The target is a DUF4296 domain-containing protein from Sphingobacterium.

Target sequence: MTHSRLLFLTFLSIALLTACEVGKKVDRTNYDHLTIEELAKGDQLIDFSDSMLMGPIDINKLTNDDAKIAKAAVYRIYSNLELKDNQYLFRVKDAEKLHLSERVFDKYVKDIEEMNAHVRKEDEMEKLEPISSEYLNSLLK

Starting binder: MEERLVKIFRVRDSKGKSKRVAIYKTSSGRYYYAILANGLLLPAKLPETISDDEEETEEEAIEAAKKELQ

Predicted structure:
Amino acid sequence: MTHSRLLFLTFLSIALLTACEVGKKVDRTNYDHLTIEELAKGDQLIDFSDSMLMGPIDINKLTNDDAKIAKAAVYRIYSNLELKDNQYLFRVKDAEKLHLSERVFDKYVKDIEEMNAHVRKEDEMEKLEPISSEYLNSLLK
Amino acid sequence: MEERLVKIFRVRDSKGKSKRVAIYKTSSGRYYYAILANGLLLPAKLPETISDDEEETEEEAIEAAKKELQ
Repeated sequence: MTHSRLLFLTFLSIALLTACEVGKKVDRTNYDHLTIEELAKGDQLIDFSDSMLMGPIDINKLTNDDAKIAKAAVYRIYSNLELKDNQYLFRVKDAEKLHLSERVFDKYVKDIEEMNAHVRKEDEMEKLEPISSEYLNSLLK
Repeated sequence: MEERLVKIFRVRDSKGKSKRVAIYKTSSGRYYYAILANGLLLPAKLPETISDDEEETEEEAIEAAKKELQ
């Protein structure tokens, strides 16, 4: 009798761990019914696959769901940037407030900081442009 | 695992429009280019084009990007 309950509890623990892994990706399957705009402006946690974290993202080689995720993440990050003294600055430097996984947020923070450093090194030859509402709206389509 | 931004520069395309190009180095020591969308200098964004091939040197990746824009 105790063995059956122990086996059941062990099986439940494995299922819960699987659910946690699915939970980290849960927003991907839930994205089928959301528009890009709903996702970008929503509070669903966004995470990337490992390949999407390696470097720039080729939208044309992604599935439709991954493309939606990529555009939504860029929208959240870029709408949270301001341009000051030829540097991009985060208005809110907090992954949880943007509903991004820590690894996605940290990747963008690192990339933005590297860009800012590159621009400082190049002595104004690389003028940064403000992120227009036109560009942001183009991500929502 | 992460790919490193190595260089950013401007190139004029065949229509005379200035494009920004970023060169990345892979963990295996090879190089590829990305053409940045709408002139924005944000390598974390969705680039307009990413090269299909990796090159052995930074210079080869630069020349590949220039050829793509011609």

Every structure here is a computed model, so each effect on binding is a prediction rather than a measurement.

Would L40P and L41I leave the binder holding the target any differently from the starting design? No, predicted binding is essentially the same. In this binder loop, Pro40 keeps leucine's contact with the target's Tyr135 and adds Ile131, while Ile41 keeps the target's Met115 but loses Leu128. The hydrophobic gains and losses may cancel, and neither change is kept.

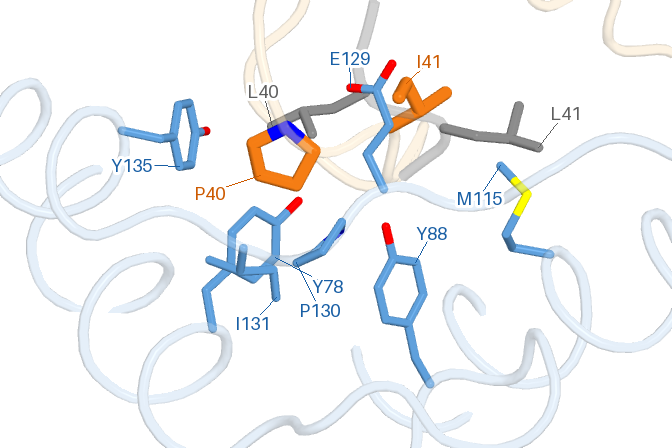
L40P and L41I near the target's Met115, Ile131 and Tyr135, with old side chains gray, new ones orange and target residues blue. In every panel, a dashed line is a polar contact in that particular model; the text follows the consensus of the predictions, so the two can differ.

Does pairing Y24I with L41M favour binding or disfavour it? It strongly disfavours predicted binding, and the pair is dropped. Beforehand, the binder's strand residue Tyr24 rests on the target's Pro56, and its Leu41 on the target's Met115 and Leu128. The mutant cannot be placed reliably, so no new contacts explain the loss.

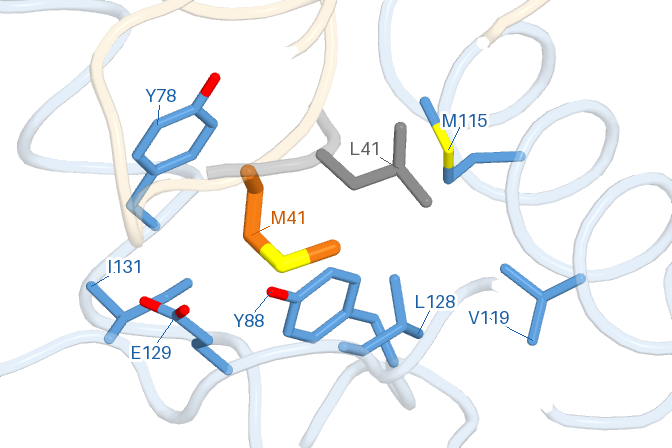
L41M overlaid on the earlier pose, near the target's Met115 and Leu128.

Are L42T and K45G a gain, a loss or a wash? A predicted gain, making this mutant the best design so far. The binder's Leu42 lies against the target's Tyr78 and Tyr88; threonine instead hydrogen-bonds to Tyr78 and meets Ile112 and Met115. Further along the loop, Lys45 only grazes the target's Ile57 and Val74, whereas glycine's backbone hydrogen-bonds to Tyr78 and Tyr135. Smaller residues may let the loop settle closer, though neither change can be credited alone.

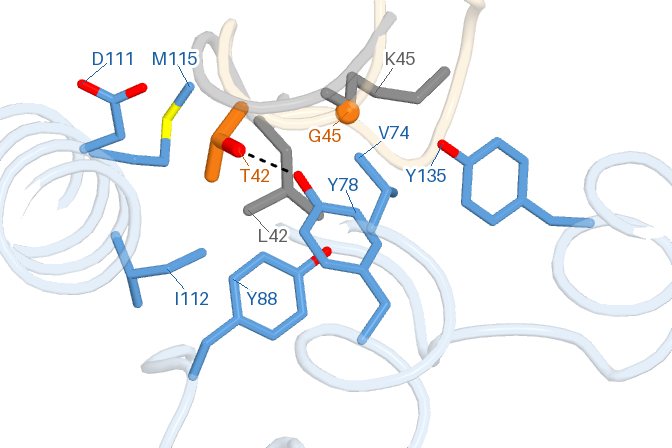
L42T and K45G with the target's Tyr78, Ile112, Met115 and Tyr135.

Would A37L and T49S alter binding relative to the best design so far? Hardly at all in the model, and neither is kept. Binder positions 37, in a loop, and 49, in a strand, make no lasting contact with the target before or after, which probably explains the indifference.

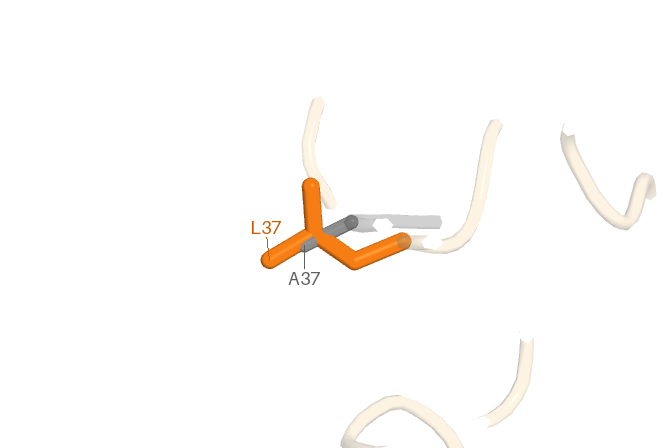
A37L, with no target residue near enough to draw.

Do M1Y and P43V help binding or hinder it? Neither, the prediction suggests, so both are left behind. The binder's first residue trades the target's Met54 for Lys110. In the loop, Val43 leans on the target's Met115, where proline only brushes Met115 and Pro56.

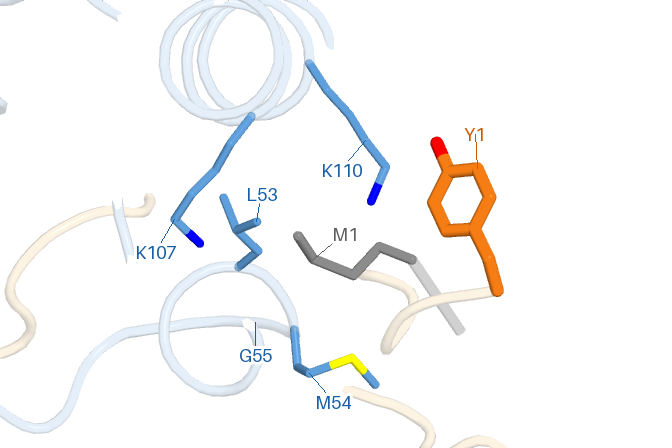
M1Y near the target's Met54 and Lys110.

What about R10W with L46N: gain, loss or wash? A predicted loss, and both are discarded. The binder's Arg10 only skims the target's Met125, Glu126 and Lys127, but its Leu46 nestles among the target's Ile57, Ile59, Lys71 and Val74. Polar asparagine plausibly suits that largely hydrophobic patch poorly, although the mutant has no dependable pose to confirm it.

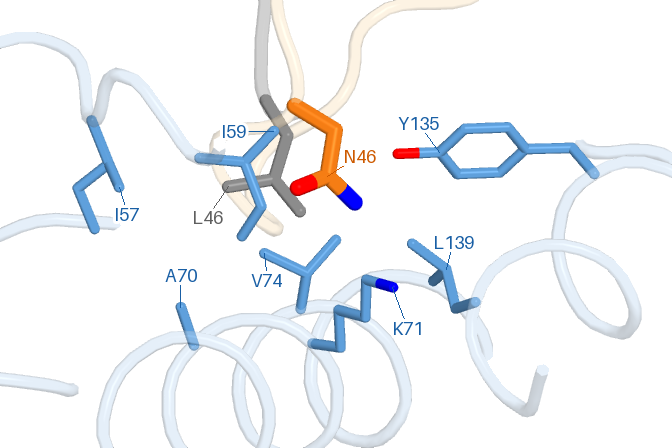
L46N overlaid on the earlier pose, among the target's Ile57, Ile59, Lys71 and Val74.

Would R10K and Y24F make the binder hold on any differently? No, computed binding is about level, so neither stays. Lys10 turns arginine's faint contact into a salt bridge with the target's Glu126, and Phe24 covers the target's Pro56 without tyrosine's hydroxyl. Perhaps offsetting the bridge, the binder's Met1 leaves the target's Met54, and its Arg20 loses a hydrogen bond to the target's Lys127 backbone.

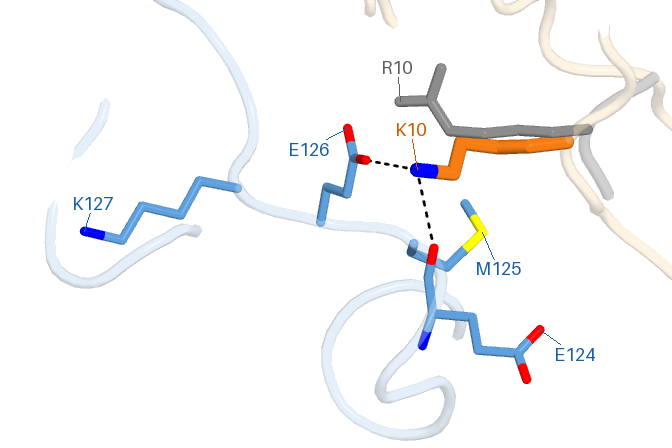
R10K beside the target's Glu126 and Lys127.

Does combining I8A and A44E favour binding or disfavour it? It disfavours it in the model, and the mutant is set aside. Trimming the binder's strand residue Ile8 loses packing against the target's His118, though the backbone hydrogen bond survives. The binder's Ala44 touches the target's Tyr108 and Asp111; glutamate there brings negative charge beside that aspartate. Lost packing, repulsion or both could be responsible.

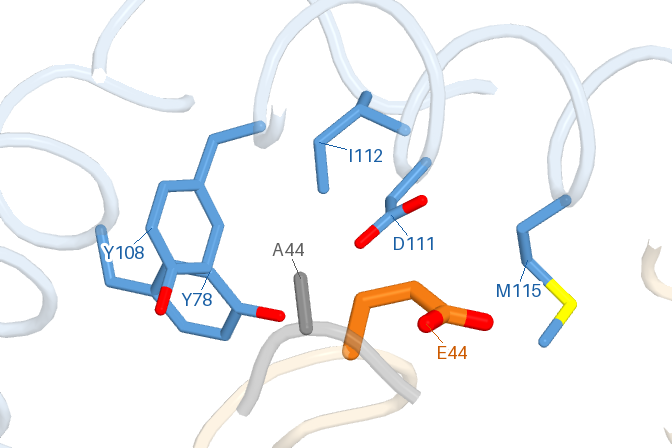
A44E near the target's Tyr108 and Asp111.

Is G45Y with D52Q a gain, a loss or a wash? A computed loss, so neither is adopted. The binder's Tyr45 reaches the target's Phe48, Ile57, Val74, Lys107 and Tyr108, but glycine's backbone hydrogen bonds to Tyr78 and Tyr135 vanish, suggesting that the ring displaces the loop. At binder loop position 52, neutral glutamine reduces a salt bridge with the target's Lys61 to a hydrogen bond.

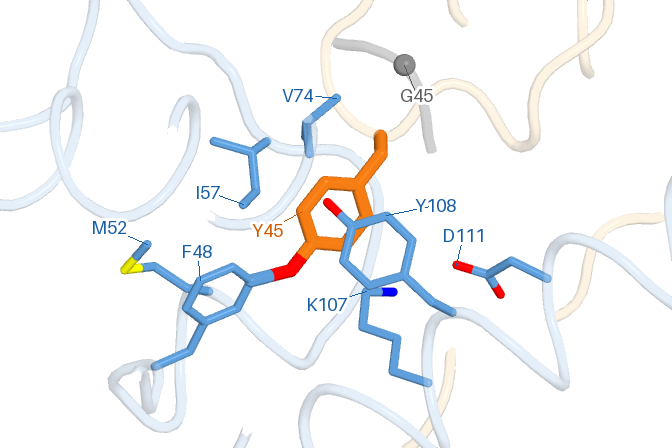
G45Y near the target's Phe48, Ile57 and Tyr108, with the old binder overlaid on the new pose.

Would M1Q and R10N shift binding either way? Not appreciably, by prediction, and they are not retained. The binder's Gln1 sits more loosely than methionine against the target's Met54, and its Asn10, like arginine, only grazes the target's Glu126. Neither original side chain seems essential in this design.

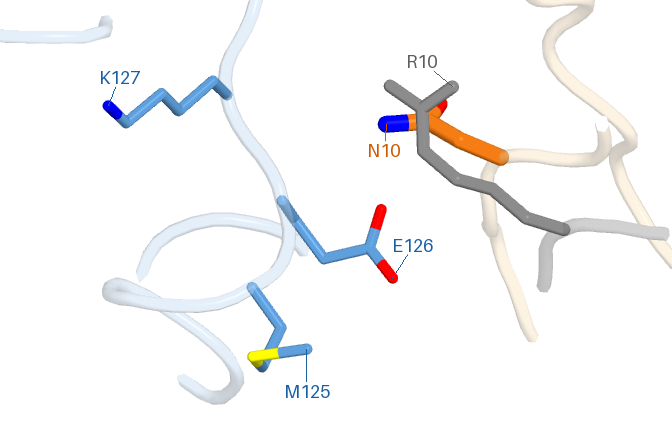
R10N beside the target's Met125, Glu126 and Lys127.

Do E3L and I50N work for binding or against it? Against it, the model says, and both are dropped. The binder's Leu3 meets the target's Pro56 more fully than glutamate does. However, its strand residue Ile50 rests on the target's Pro56 and Asp58, which asparagine scarcely reaches, and the binder's Tyr24 and Pro47 also leave Pro56. Poorer overall packing around that proline may be the cost.

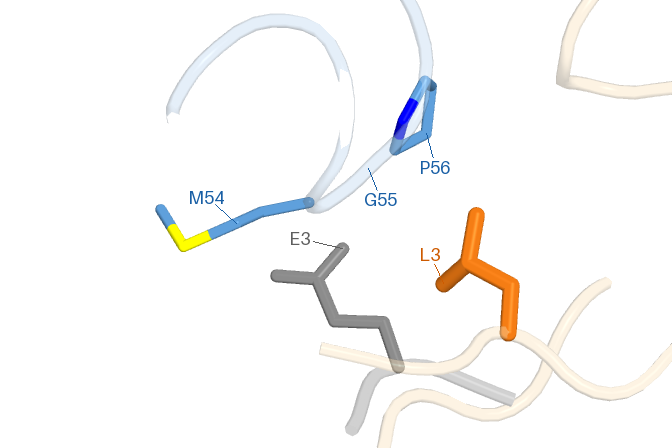
E3L with the target's Met54, Gly55 and Pro56.

How do M1T and T42V come out: gain, loss or wash? A predicted wash, so the binder keeps Met1 and Thr42. Threonine at position 1 retains little contact with the target's Met54. Val42, lacking a hydroxyl, lies against the target's Tyr78 instead of hydrogen-bonding to it, and trades Ile112 and Met115 for Tyr135. That hydrogen bond therefore looks replaceable.

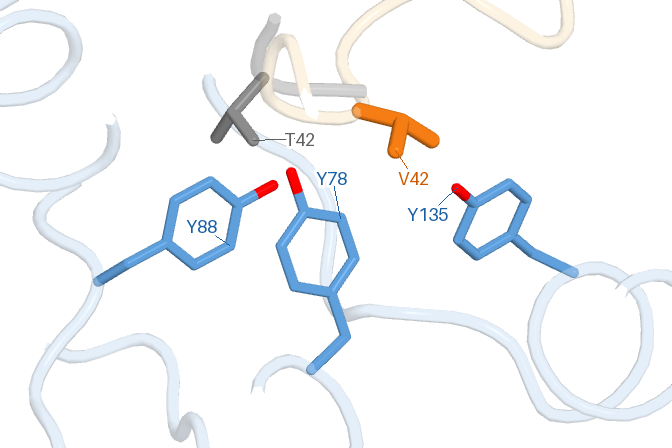
T42V near the target's Tyr78, Tyr88 and Tyr135, with the old binder overlaid on the new pose.

Would a mutant with L46Y and E48R bind any differently from the best design so far? Yes, more weakly by prediction, and it is discarded. The binder's Tyr46 keeps the target's Ile59 and Val74 but exchanges Ile57 and Lys71 for Ala70 and Tyr108. Its Arg48 gains a backbone hydrogen bond with the target's Asn60, previously just brushed. The ring may fit leucine's pocket awkwardly, but the changes cannot be separated.

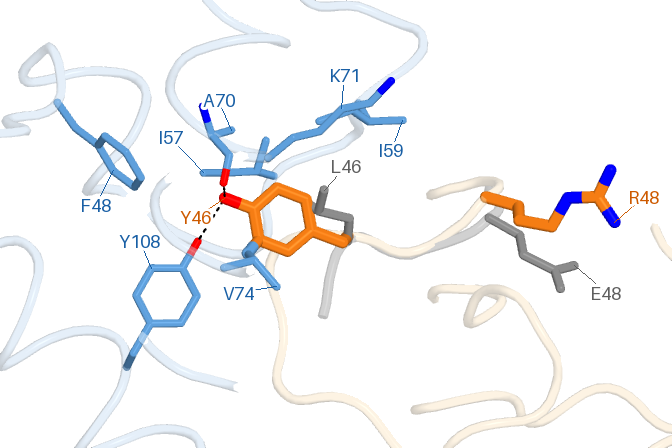
L46Y and E48R with the target's Ile57, Ile59, Val74 and Tyr108.

Does Y24F with L40E favour binding or disfavour it? It strongly favours predicted binding, and this becomes the best design so far. The binder's Phe24 stays on the target's Pro56. Its Glu40 gives up leucine's backbone hydrogen bond to the target's Tyr88 and most contact with Tyr135, while the binder's Leu41 backbone replaces Thr42 in bonding to the target's Tyr78. Since Y24F makes little difference alongside R10K, a loop rearrangement from L40E is a possible cause, but the contacts do not explain so large a gain.

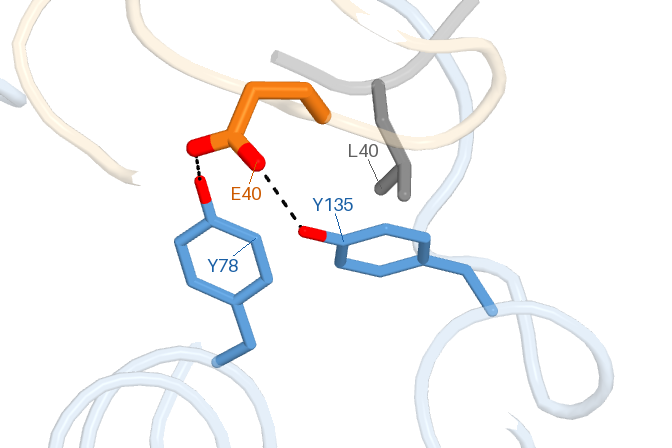
L40E near the target's Tyr78 and Tyr135, with the old binder overlaid on the new pose.

Are E2S and E3R a gain, a loss or a wash? A large predicted loss, so both glutamates stay. The binder's Ser2 forfeits a salt bridge with the target's Lys110. Its Glu3 pairs backbones with the target's Met54, whereas arginine forms salt bridges with Asp111 and Glu114. Meanwhile the binder's Thr42 and Ala44 lose their hydrogen bonds to Asp111, so arginine may be competing with that loop.

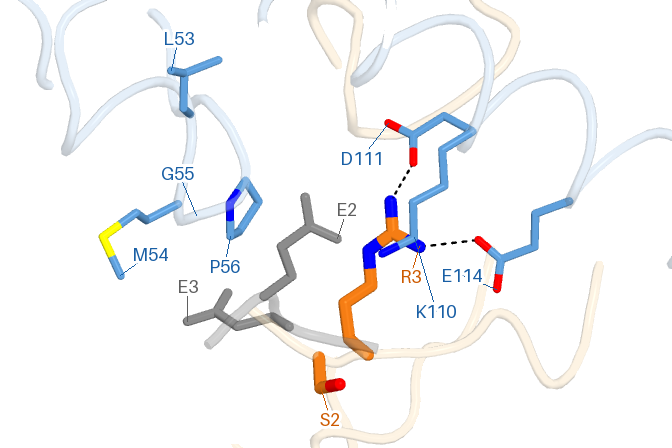
E2S and E3R near the target's Met54, Lys110, Asp111 and Glu114.

Would P47Y and I50V leave binding any different? Yes, it is predicted to be far weaker, and neither is kept. Both binder positions still touch the target's Pro56 and add backbone hydrogen bonds, Tyr47 to the target's Ile57 and Ile59, and Val50 to its Asp58 and Lys61. Yet the binder's Glu3, Arg10 and Thr42 lose their bonds to the target's Met54, Glu126 and Asp111, respectively. Local gains may come at the expense of the wider fit.

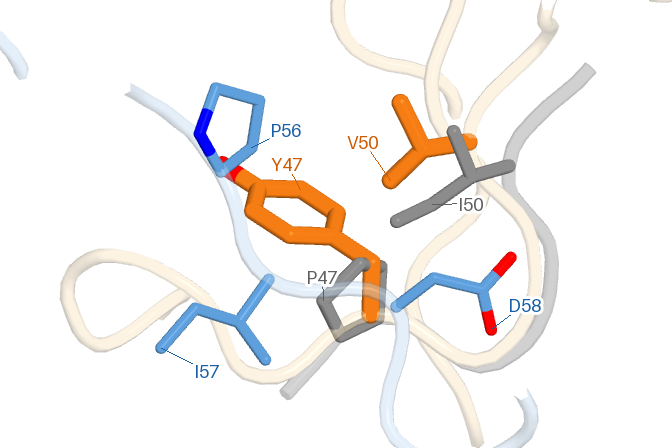
P47Y and I50V beside the target's Pro56, Ile57 and Asp58.

The best design overall carries Y24F, L40E, L42T and K45G, and is predicted to bind far better than the start.

Final binder: MEERLVKIFRVRDSKGKSKRVAIFKTSSGRYYYAILANGELTPAGLPETISDDEEETEEEAIEAAKKELQ

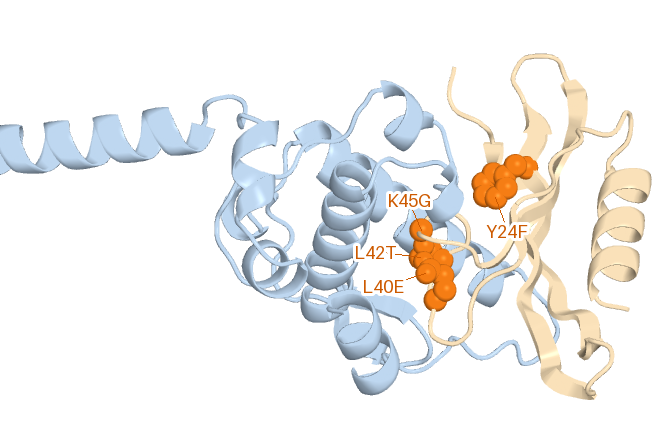
The whole final complex, with the target pale blue, the binder pale orange and side chains that differ from the start as orange spheres.

Against this target, the predictions favour well-fitted hydrophobic contacts. These include leucine at binder position 46 among the target's Ile57, Ile59 and Val74, and the binder's Phe24, Tyr32, Pro47 and Ile50 around the target's Pro56. The binder's Ile8 covers the target's Met115 and His118, and its Leu41 meets the target's Tyr78, Tyr88 and Ile131.

They also favour small residues at binder positions 42, 44 and 45, with glutamate at 40. Charges pair up too, the binder's Glu2 with the target's Lys110 and its Arg10 and Arg20 with the target's Glu126.

Because the changes come in pairs, warnings about single positions are tentative. The predictions discourage asparagine at binder positions 46 and 50, tyrosine at 45 through 47, a shortened side chain at 8, an acid at 44, and losing the ring at 24 or the glutamates at 2 and 3. A new contact is best judged alongside those it displaces.